# Minibinder variants against a Cytobacillus glyoxalase-like protein

The target was a glyoxalase-like domain-containing protein from Cytobacillus. Its binding site comprised a helix near the start of the sequence, a strand near the end, and their adjoining loops.

Target sequence: MQLDHIVHFIKRNPQEIIDYLSVMNIKAVQGGRHEKWGTYNSLLYLNSSYIEFLAIENKAKATQSDNPLVQQAVQDLSTFEGLGQVCFRTENIEALKQELNEKGYKTYPIFPGERMRADGQMIRWKMLFLQAKREVPFPFFIQWEQDDHTRYEEFKSLGMIDQQLIHTKIKGIKYNVESPEETAAEWRELFQGKQHGTNVMIADVSFEFAAYNKKYANKNRPVHITLQPFLKNGETIQLFGSSYHSL

Starting binder, 66 residues: NDDDYIIINVPGRNPLTGTEFELTLRTPKDGTEGDLRDVLERAGRAAEAIQAVLRDQNERVAAEAQ

The two are predicted to dock like this:
């Protein structure tokens, strides 16, 4: 299981993300439309993961959606923009679902996703969500139709990954939470993670659960990610309610 | 830790959309004179790039309104 992507909810046209990242000569790309869910996005590709900047294009469709990620987007965007979700990928989502259910976690049925990529290629995946209401939402899971190596080689060959970022990894994700110790323990148990205080290592990513700080609008959400390499060491972009920091 | 660094914030805001961007640059307090000059030059270039981005965004918004 690996980190697949992080979802950053935005209120405006995802093109603005592309524009602002270009200030630092960082290439993000237009993603596409999720017609069925009333959403659209732009994407920042890295070595083996990406950041999705997800916006609502059709509020009526998004509000009526049964997709838990879209439901969260509608809810969160009513009060703030920012990082909202984490997605892990698996090569066998049916086996993962069975494993989670056997451990006592309730799940929604696995359901498909598809999107036309900007070059006209149809891409397909399957998603799995835990059926547990939490103040801090659990991550969701994805299985792509295409294998990861082929996918990322294609992204490179199409120039979709900025050359500066072809070795870039997400190293850490900080959550701004009301109950750091409880949240860390829950995530350690769910993911069989390695815990150090209120930090949990999951799939080579450090998840920090920090005590709620009112200067972040996004309560019980991710608020800060660290990338290596990204910009010069110690530099940060504050972008649409969240921060992107260079190790 | 931030106390060991000189911190420079380069903000940007699109007045039509209200969206905000901020780049935070840093250089060690015990760095060279060249390190300080380099970070200040990067800050100036970033400020110019932000202004160019804002102009382009506003031109696109104006074109879509026609």
């Amino acid at each position: 299981m690996q980190l697949d992507h992080i979802v950053h909810f935005i209120k405006r046209n995802p093109q603005e993300i592309i524009d602002y990242l270009s200030v630092m000569n960082i290439k993000a790309v237009q993603g596409g439309r999720h017609e069925k869910w009333g959403t659209y996005n732009s994407l920042l590709y890295l070595n083996s993961s990406y950041i999705e900047f997800l916006a609502i294009e059709n509020k009526a469709k998004a509000t009526q959606s049964d997709n838990p990620l879209v439901q969260q987007a509608v809810q969160d965007l009513s009060t703030f923009e920012g990082l909202g979700q984490v997605c892990f990928r698996t090569e066998n989502i049916e086996a993962l679902k069975q494993e989670l259910n056997e451990k006592g976690y309730k799940t929604y049925p696995i359901f498909p996703g598809e999107r036309m990529r900007a070059d006209g290629q149809m891409i397909r995946w399957k998603m799995l969500f835990l059926q547990a209401k939490r103040e801090v939402p659990f991550p969701f899971f994805i299985q792509w139709e295409q294998d990861d190596h082929t996918r990322y080689e294609e992204f490179k060959s199409l120039g979709m990954i900025d050359q500066q970022l072809i070795h870039t990894k997400i190293k850490g994700i900080k959550y701004n939470v009301e109950s750091p110790e409880e949240t860390a323990a829950e995530w350690r148990e769910l993911f069989q993670g390695k815990q150090h205080g209120t930090n949990v290592m999951i799939a080579d990513v450090s998840f920090e659960f920090a005590a709620y700080n009112k200067k972040y609008a996004n309560k019980n959400r991710p608020v800060h990610i660290t990338l290596q390499p990204f910009l010069k060491n110690g530099e940060t972009i504050q972008l649409f309610g969240s921060s992107y920091h260079s190790l | 830790n931030d106390d060991d660094y000189i911190i420079i914030n380069v903000p940007g805001r699109n007045p039509l959309t209200g969206t905000e961007f901020e780049l935070t640059l840093r250089t060690p307090k015990d760095g060279t004179e060249g390190d300080l000059r380099d970070v200040l030059e990067r800050a100036g270039r970033a400020a110019e790039a932000i202004q160019a981005v804002l102009r382009d965004q506003n031109e696109r918004v104006a074109a879509e309104a026609q």

All structures and outcomes were computed rather than measured, so every effect on binding is a prediction.

In the starting model, the binder's third strand paired with the target strand through backbone hydrogen bonds to target Thr236 and Gln238. The binder's helix lay against target Asp19, Tyr20 and Val23. Each variant was built from, and compared with, the working design, meaning the best one so far.

## The paired strand

Variant Phe21→Asp showed a large predicted loss in affinity. Binder Phe21 had nestled among target Tyr20, Val23, Ile237 and Leu239, and with aspartate the binder could not be placed reliably. A small, charged side chain was probably costly to bury in this hydrophobic patch.

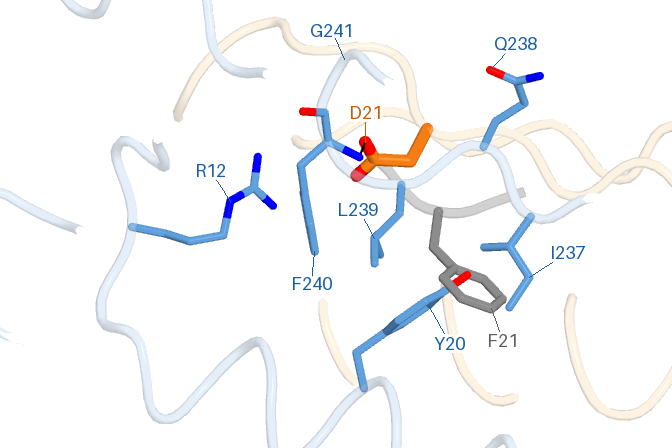
Phe21→Asp near target Tyr20, Ile237 and Leu239, with the old side chain gray, the new one orange and target residues blue. The close-ups each come from a single predicted structure, whose polar contacts are dashed; only those that persist from model to model count as bonds in the text.

The model suggested that Leu23→Arg left affinity far lower than before. Binder Leu23 had rested against target Met24, and the variant had no dependable binding mode. Arginine's length and charge likely fitted poorly against this nonpolar surface.

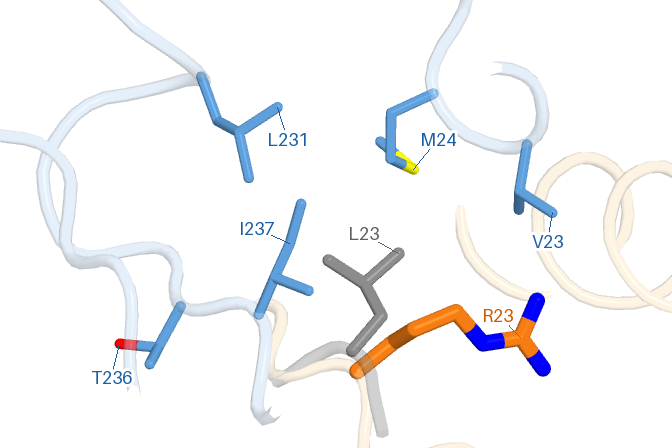
Leu23→Arg, laid onto the earlier pose, near target Val23, Met24 and Ile237.

The binder bearing Phe21→Ala/Glu22→Gln was predicted to underperform the working design. Ala21 kept only the contact with target Tyr20, which binder Val53 no longer reached. Gln22 preserved the backbone pairing with target Gln238 and added a hydrogen bond to it. Loss of the ring plausibly outweighed that bond, though neither replacement was tested alone.

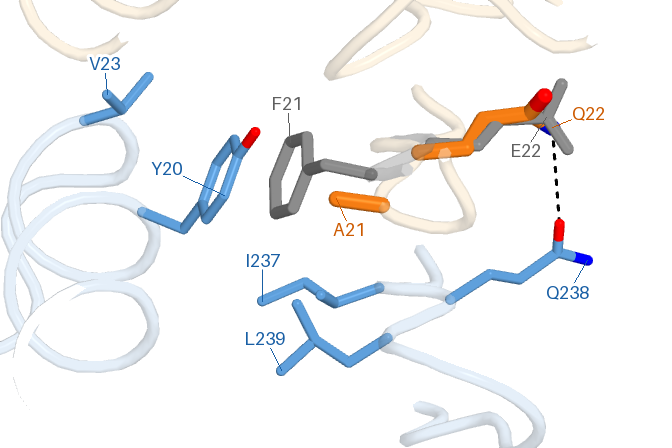
Phe21→Ala/Glu22→Gln with target Tyr20, Gln238 and Leu239.

Thr17→His/Leu25→Lys pushed predicted binding sharply downward. Binder Thr17, in the loop before the strand, had touched target Glu16, and binder Leu25 had touched target Glu235. Lysine might have paired with that glutamate, but no credible complex emerged, so the contacts did not reveal which replacement mattered.

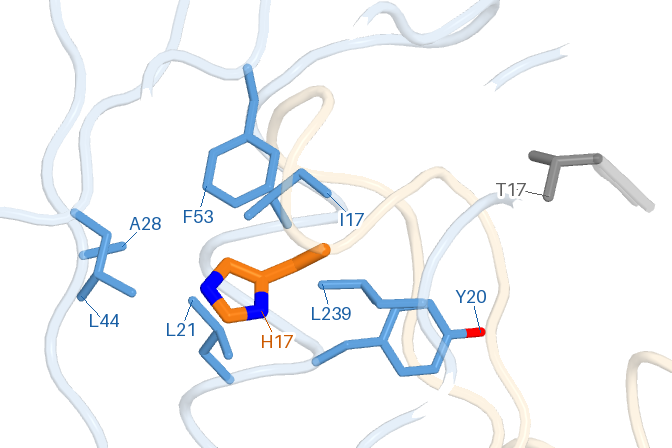
Thr17→His, laid onto the earlier pose, with target Ile17, Tyr20 and Leu239.

Our model estimated that Thr19→Ile/Phe21→His greatly diminished binding. Binder Thr19 had contacted target Arg12 and Phe240 and hydrogen-bonded to target Glu16. The variant's placement was uncertain. Isoleucine removed a hydroxyl, while histidine brought a more polar ring to the hydrophobic patch, and either could have contributed.

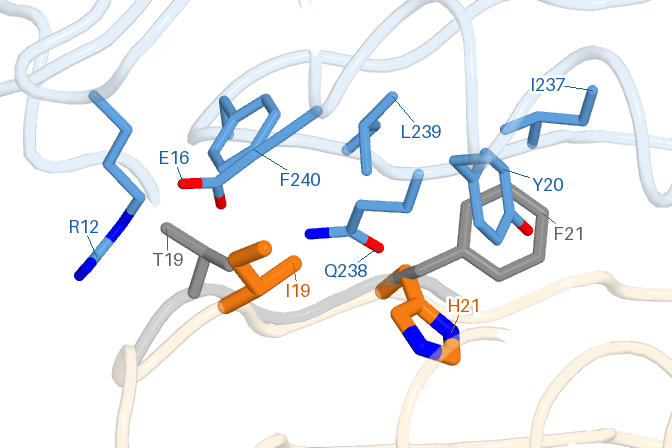
Thr19→Ile/Phe21→His with target Arg12, Glu16, Tyr20 and Phe240.

## The middle of the binder helix

In summary, Ile50→Ser was a major predicted setback. Binder Ile50 had leaned on target Val23, and with serine the binder found no convincing position. The small, polar side chain may have left a gap at the interface or weakened the binder's own core.

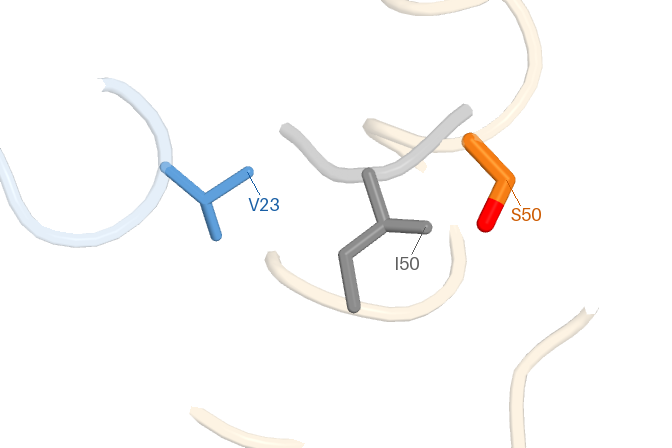
Ile50→Ser, laid onto the earlier pose, beside target Val23.

## The strand and its helical neighbors

Variant Leu25→Phe/Arg26→Ala gave a large loss in computed affinity. Binder Leu25 and Arg26 had lain against target Glu235 and Gly234, respectively. The variant yielded no trustworthy complex, leaving crowding by the new ring and loss of the arginine contact as possible causes.

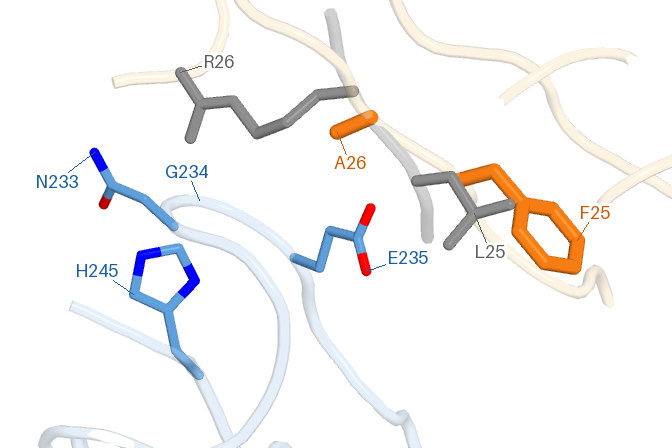
Leu25→Phe/Arg26→Ala, laid onto the earlier pose, near target Asn233, Gly234 and Glu235.

The model suggested that Glu22→Lys/Leu54→Val left affinity lower than before. The binder shifted, and its residue 22 exchanged backbone pairing with target Gln238 for a backbone hydrogen bond to target Tyr20. Binder Leu54 had grazed that tyrosine, whereas Val54 made no lasting contact. Binder Phe21 also lost target Ile237 and Leu239, and binder Thr19 lost target Phe240, suggesting that the paired strands had partly separated.

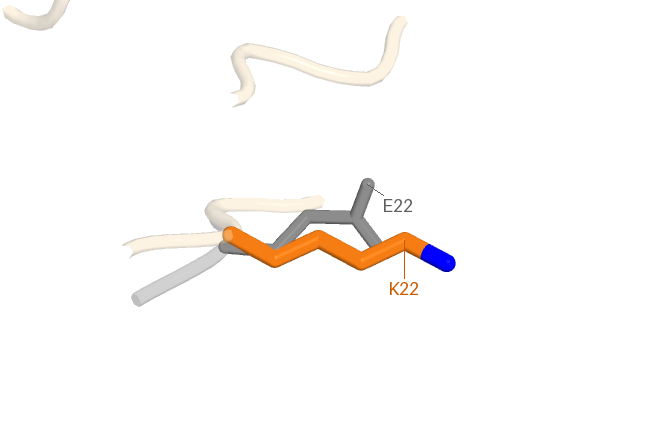
Glu22→Lys, with the old binder laid onto the new pose and no target residue close enough to draw.

The binder bearing Phe21→Ala/Glu22→Trp underperformed the working design in the prediction. Its pose was too uncertain to assign contacts. Alanine presumably could not fill the space between target Tyr20 and Leu239, while tryptophan's separate effect beside target Gln238 remained unknown.

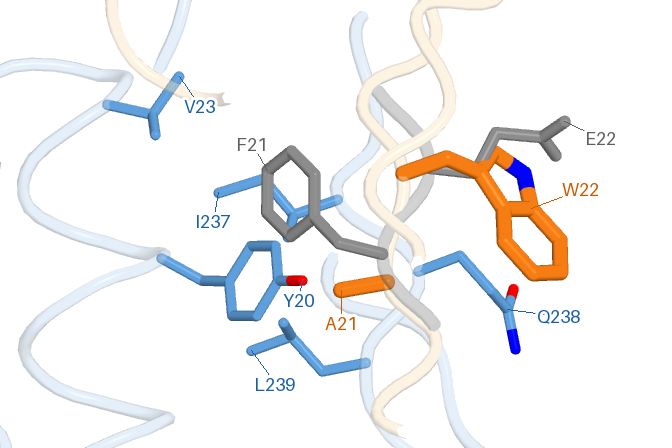
Phe21→Ala/Glu22→Trp with target Tyr20, Gln238 and Leu239.

Phe21→Leu/Glu22→Gln pushed modelled binding downward. Gln22 kept the contacts with target Gln238, but of the ring's former partners, Leu21 reached only target Leu239. Binder Thr19 lost its hydrogen bond to target Glu16, and binder Val53 drew away from target Asp19. Hydrophobicity alone seemed insufficient at position 21, where the ring's size and shape probably counted too.

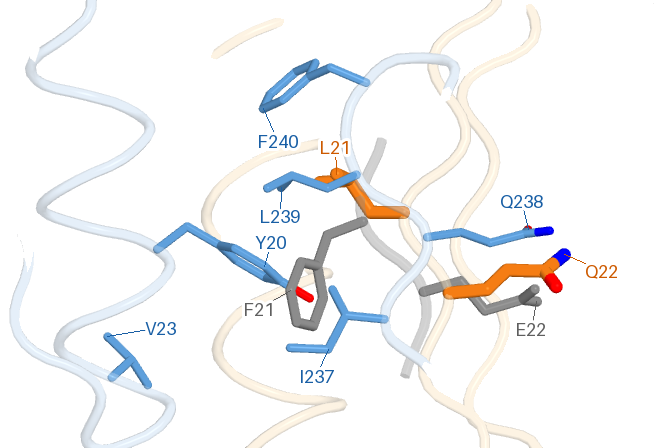
Phe21→Leu/Glu22→Gln with target Tyr20, Ile237, Gln238 and Leu239.

## The C-terminal part of the binder helix

Our model estimated that Val53→Glu/Leu54→Ile strongly diminished binding. Binder Val53 had sat against target Asp19 and Tyr20, with binder Leu54 just brushing the tyrosine. The variant could not be docked with confidence. Repulsion between the new glutamate and target Asp19 was a plausible cause, although β-branched isoleucine may also have disturbed the helix.

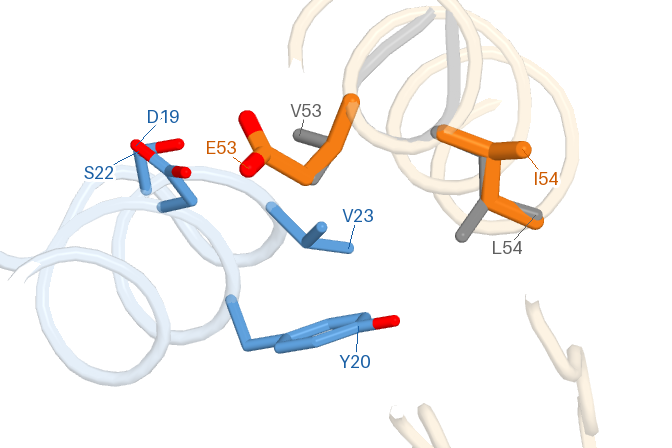
Val53→Glu/Leu54→Ile, laid onto the earlier pose, near target Asp19 and Tyr20.

Asp56→Ala amounted to a large predicted improvement and was carried into the working design. Neither side chain made steady contact with the target. Binder Thr19 lost its hydrogen bond to target Glu16, and binder Glu22 lost its packing against target Gln238, so the contacts did not explain the gain. Alanine may have stabilized the helix, or removing the charge may have eased repulsion from target Glu16 and Asp19.

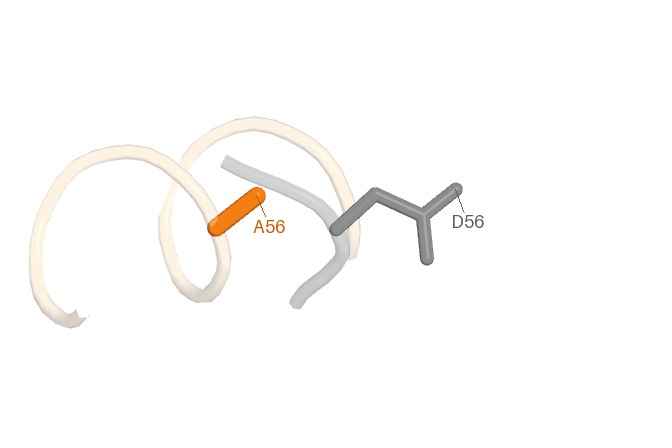
Asp56→Ala, with no target residue close enough to draw.

## Strand and helix around target Tyr20 and Val23

Variant Phe21→Ala/Ala52→Leu showed a large predicted loss in affinity relative to the new working design. Ala21 only skimmed target Gln238 and Leu239, while Leu52 reached target Val23 from a position that had lacked steady contact. The binder shifted, gaining contacts that included a salt bridge from its Asp38 to target Lys232. Meanwhile, binder Thr19 lost target Tyr20 and Phe240, and binder Ile50 lost target Val23. The new contacts apparently could not make up for these losses and the missing ring.

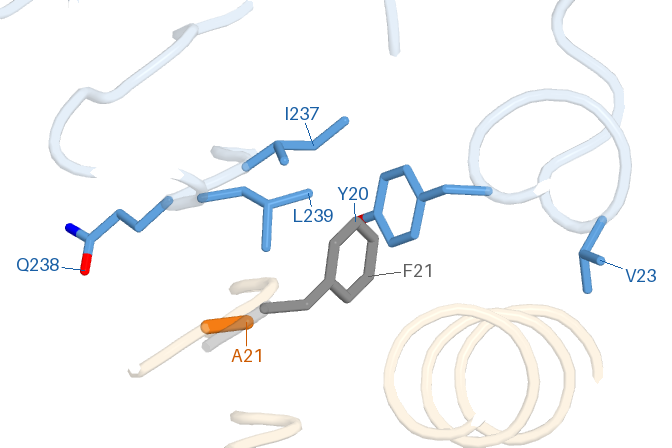
Phe21→Ala with target Tyr20, Val23, Gln238 and Leu239.

The model suggested that Leu23→Val left affinity much lower than before. In the working design, binder Leu23 touched target Met24 and Ile237, and with valine no reliable pose remained. Although also hydrophobic, valine was probably too short to span that space.

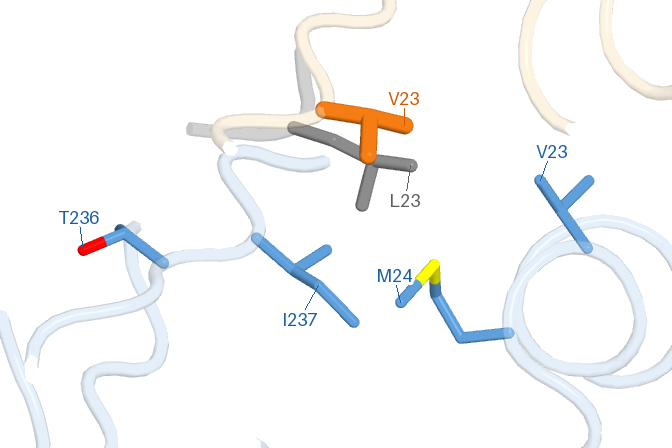
Leu23→Val, laid onto the earlier pose, near target Met24 and Ile237.

The binder bearing Leu23→Val/Ala52→Leu was predicted to fall far short of the working design. Its placement was again unresolved. A larger side chain on the helix did not appear to compensate for shortening the one facing target Met24 and Ile237.

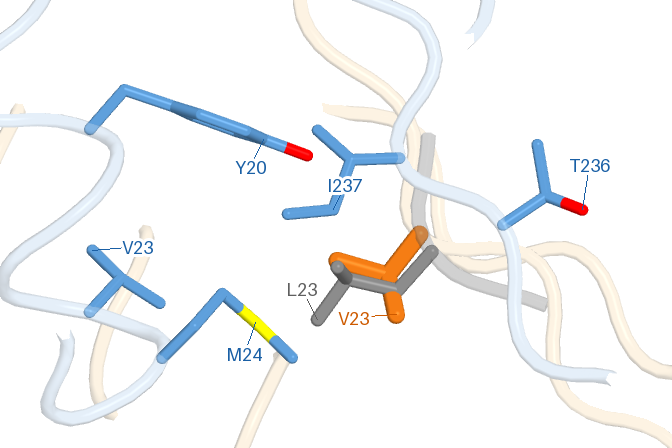
Leu23→Val with target Tyr20, Val23, Met24 and Ile237.

Ala52→Leu/Gln57→Asp pushed predicted binding upward, and both replacements were kept. Leu52 met target Tyr20, which alanine had not reached. Binder Gln57 had hydrogen-bonded to target Glu16 in the working design, whereas Asp57 only brushed target Arg12. As the pose shifted, binder Glu20 contacted target Gln238 and extended the backbone pairing to target Phe240. Binder Phe21 traded target Val23 for Met24, binder Ile50 also lost target Val23, and binder Thr19 lost target Tyr20. The leucine contact and longer pairing may explain the gain, but neither replacement could be credited alone.

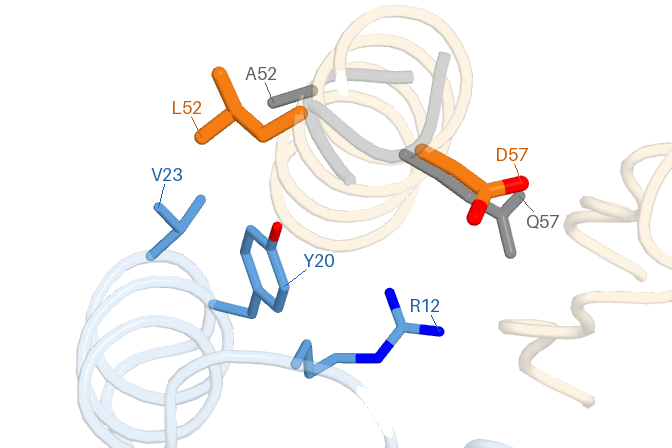
Ala52→Leu/Gln57→Asp, with the old binder laid onto the new pose, near target Arg12, Tyr20 and Val23.

## The whole interface

The best design carried Ala52→Leu/Asp56→Ala/Gln57→Asp. It was predicted to bind far better than the starting binder, with a confidently modelled interface.

Final sequence: NDDDYIIINVPGRNPLTGTEFELTLRTPKDGTEGDLRDVLERAGRAAEAIQLVLRADNERVAAEAQ

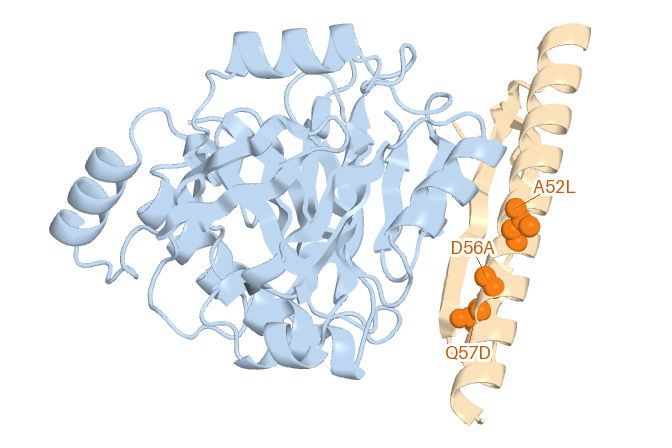
The final complex, with the target pale blue, the binder pale orange and side chains that differ from the start as orange spheres.

The predictions favored a binder strand whose positions 20, 22 and 24 paired through the backbone with target Phe240, Gln238 and Thr236. Between them, the preferred side chains were phenylalanine at 21, against target Tyr20, Met24 and Leu239, and leucine at 23, against target Met24 and Ile237. At the strand's far end, binder Leu25 and Arg26 met target Asn233 to Glu235, with a salt bridge from binder Arg42 to that glutamate.

On the binder helix, the predictions favored nonpolar side chains: isoleucine at 50, valine at 53, alanine rather than aspartate at 56, and leucine at 52 when accompanied by Asp57. They argued against smaller or more polar residues at binder positions 21, 23 and 50. Less certainly, because the evidence came from paired replacements, they also disfavored an acid at 53 and changes that disturbed the strand pairing.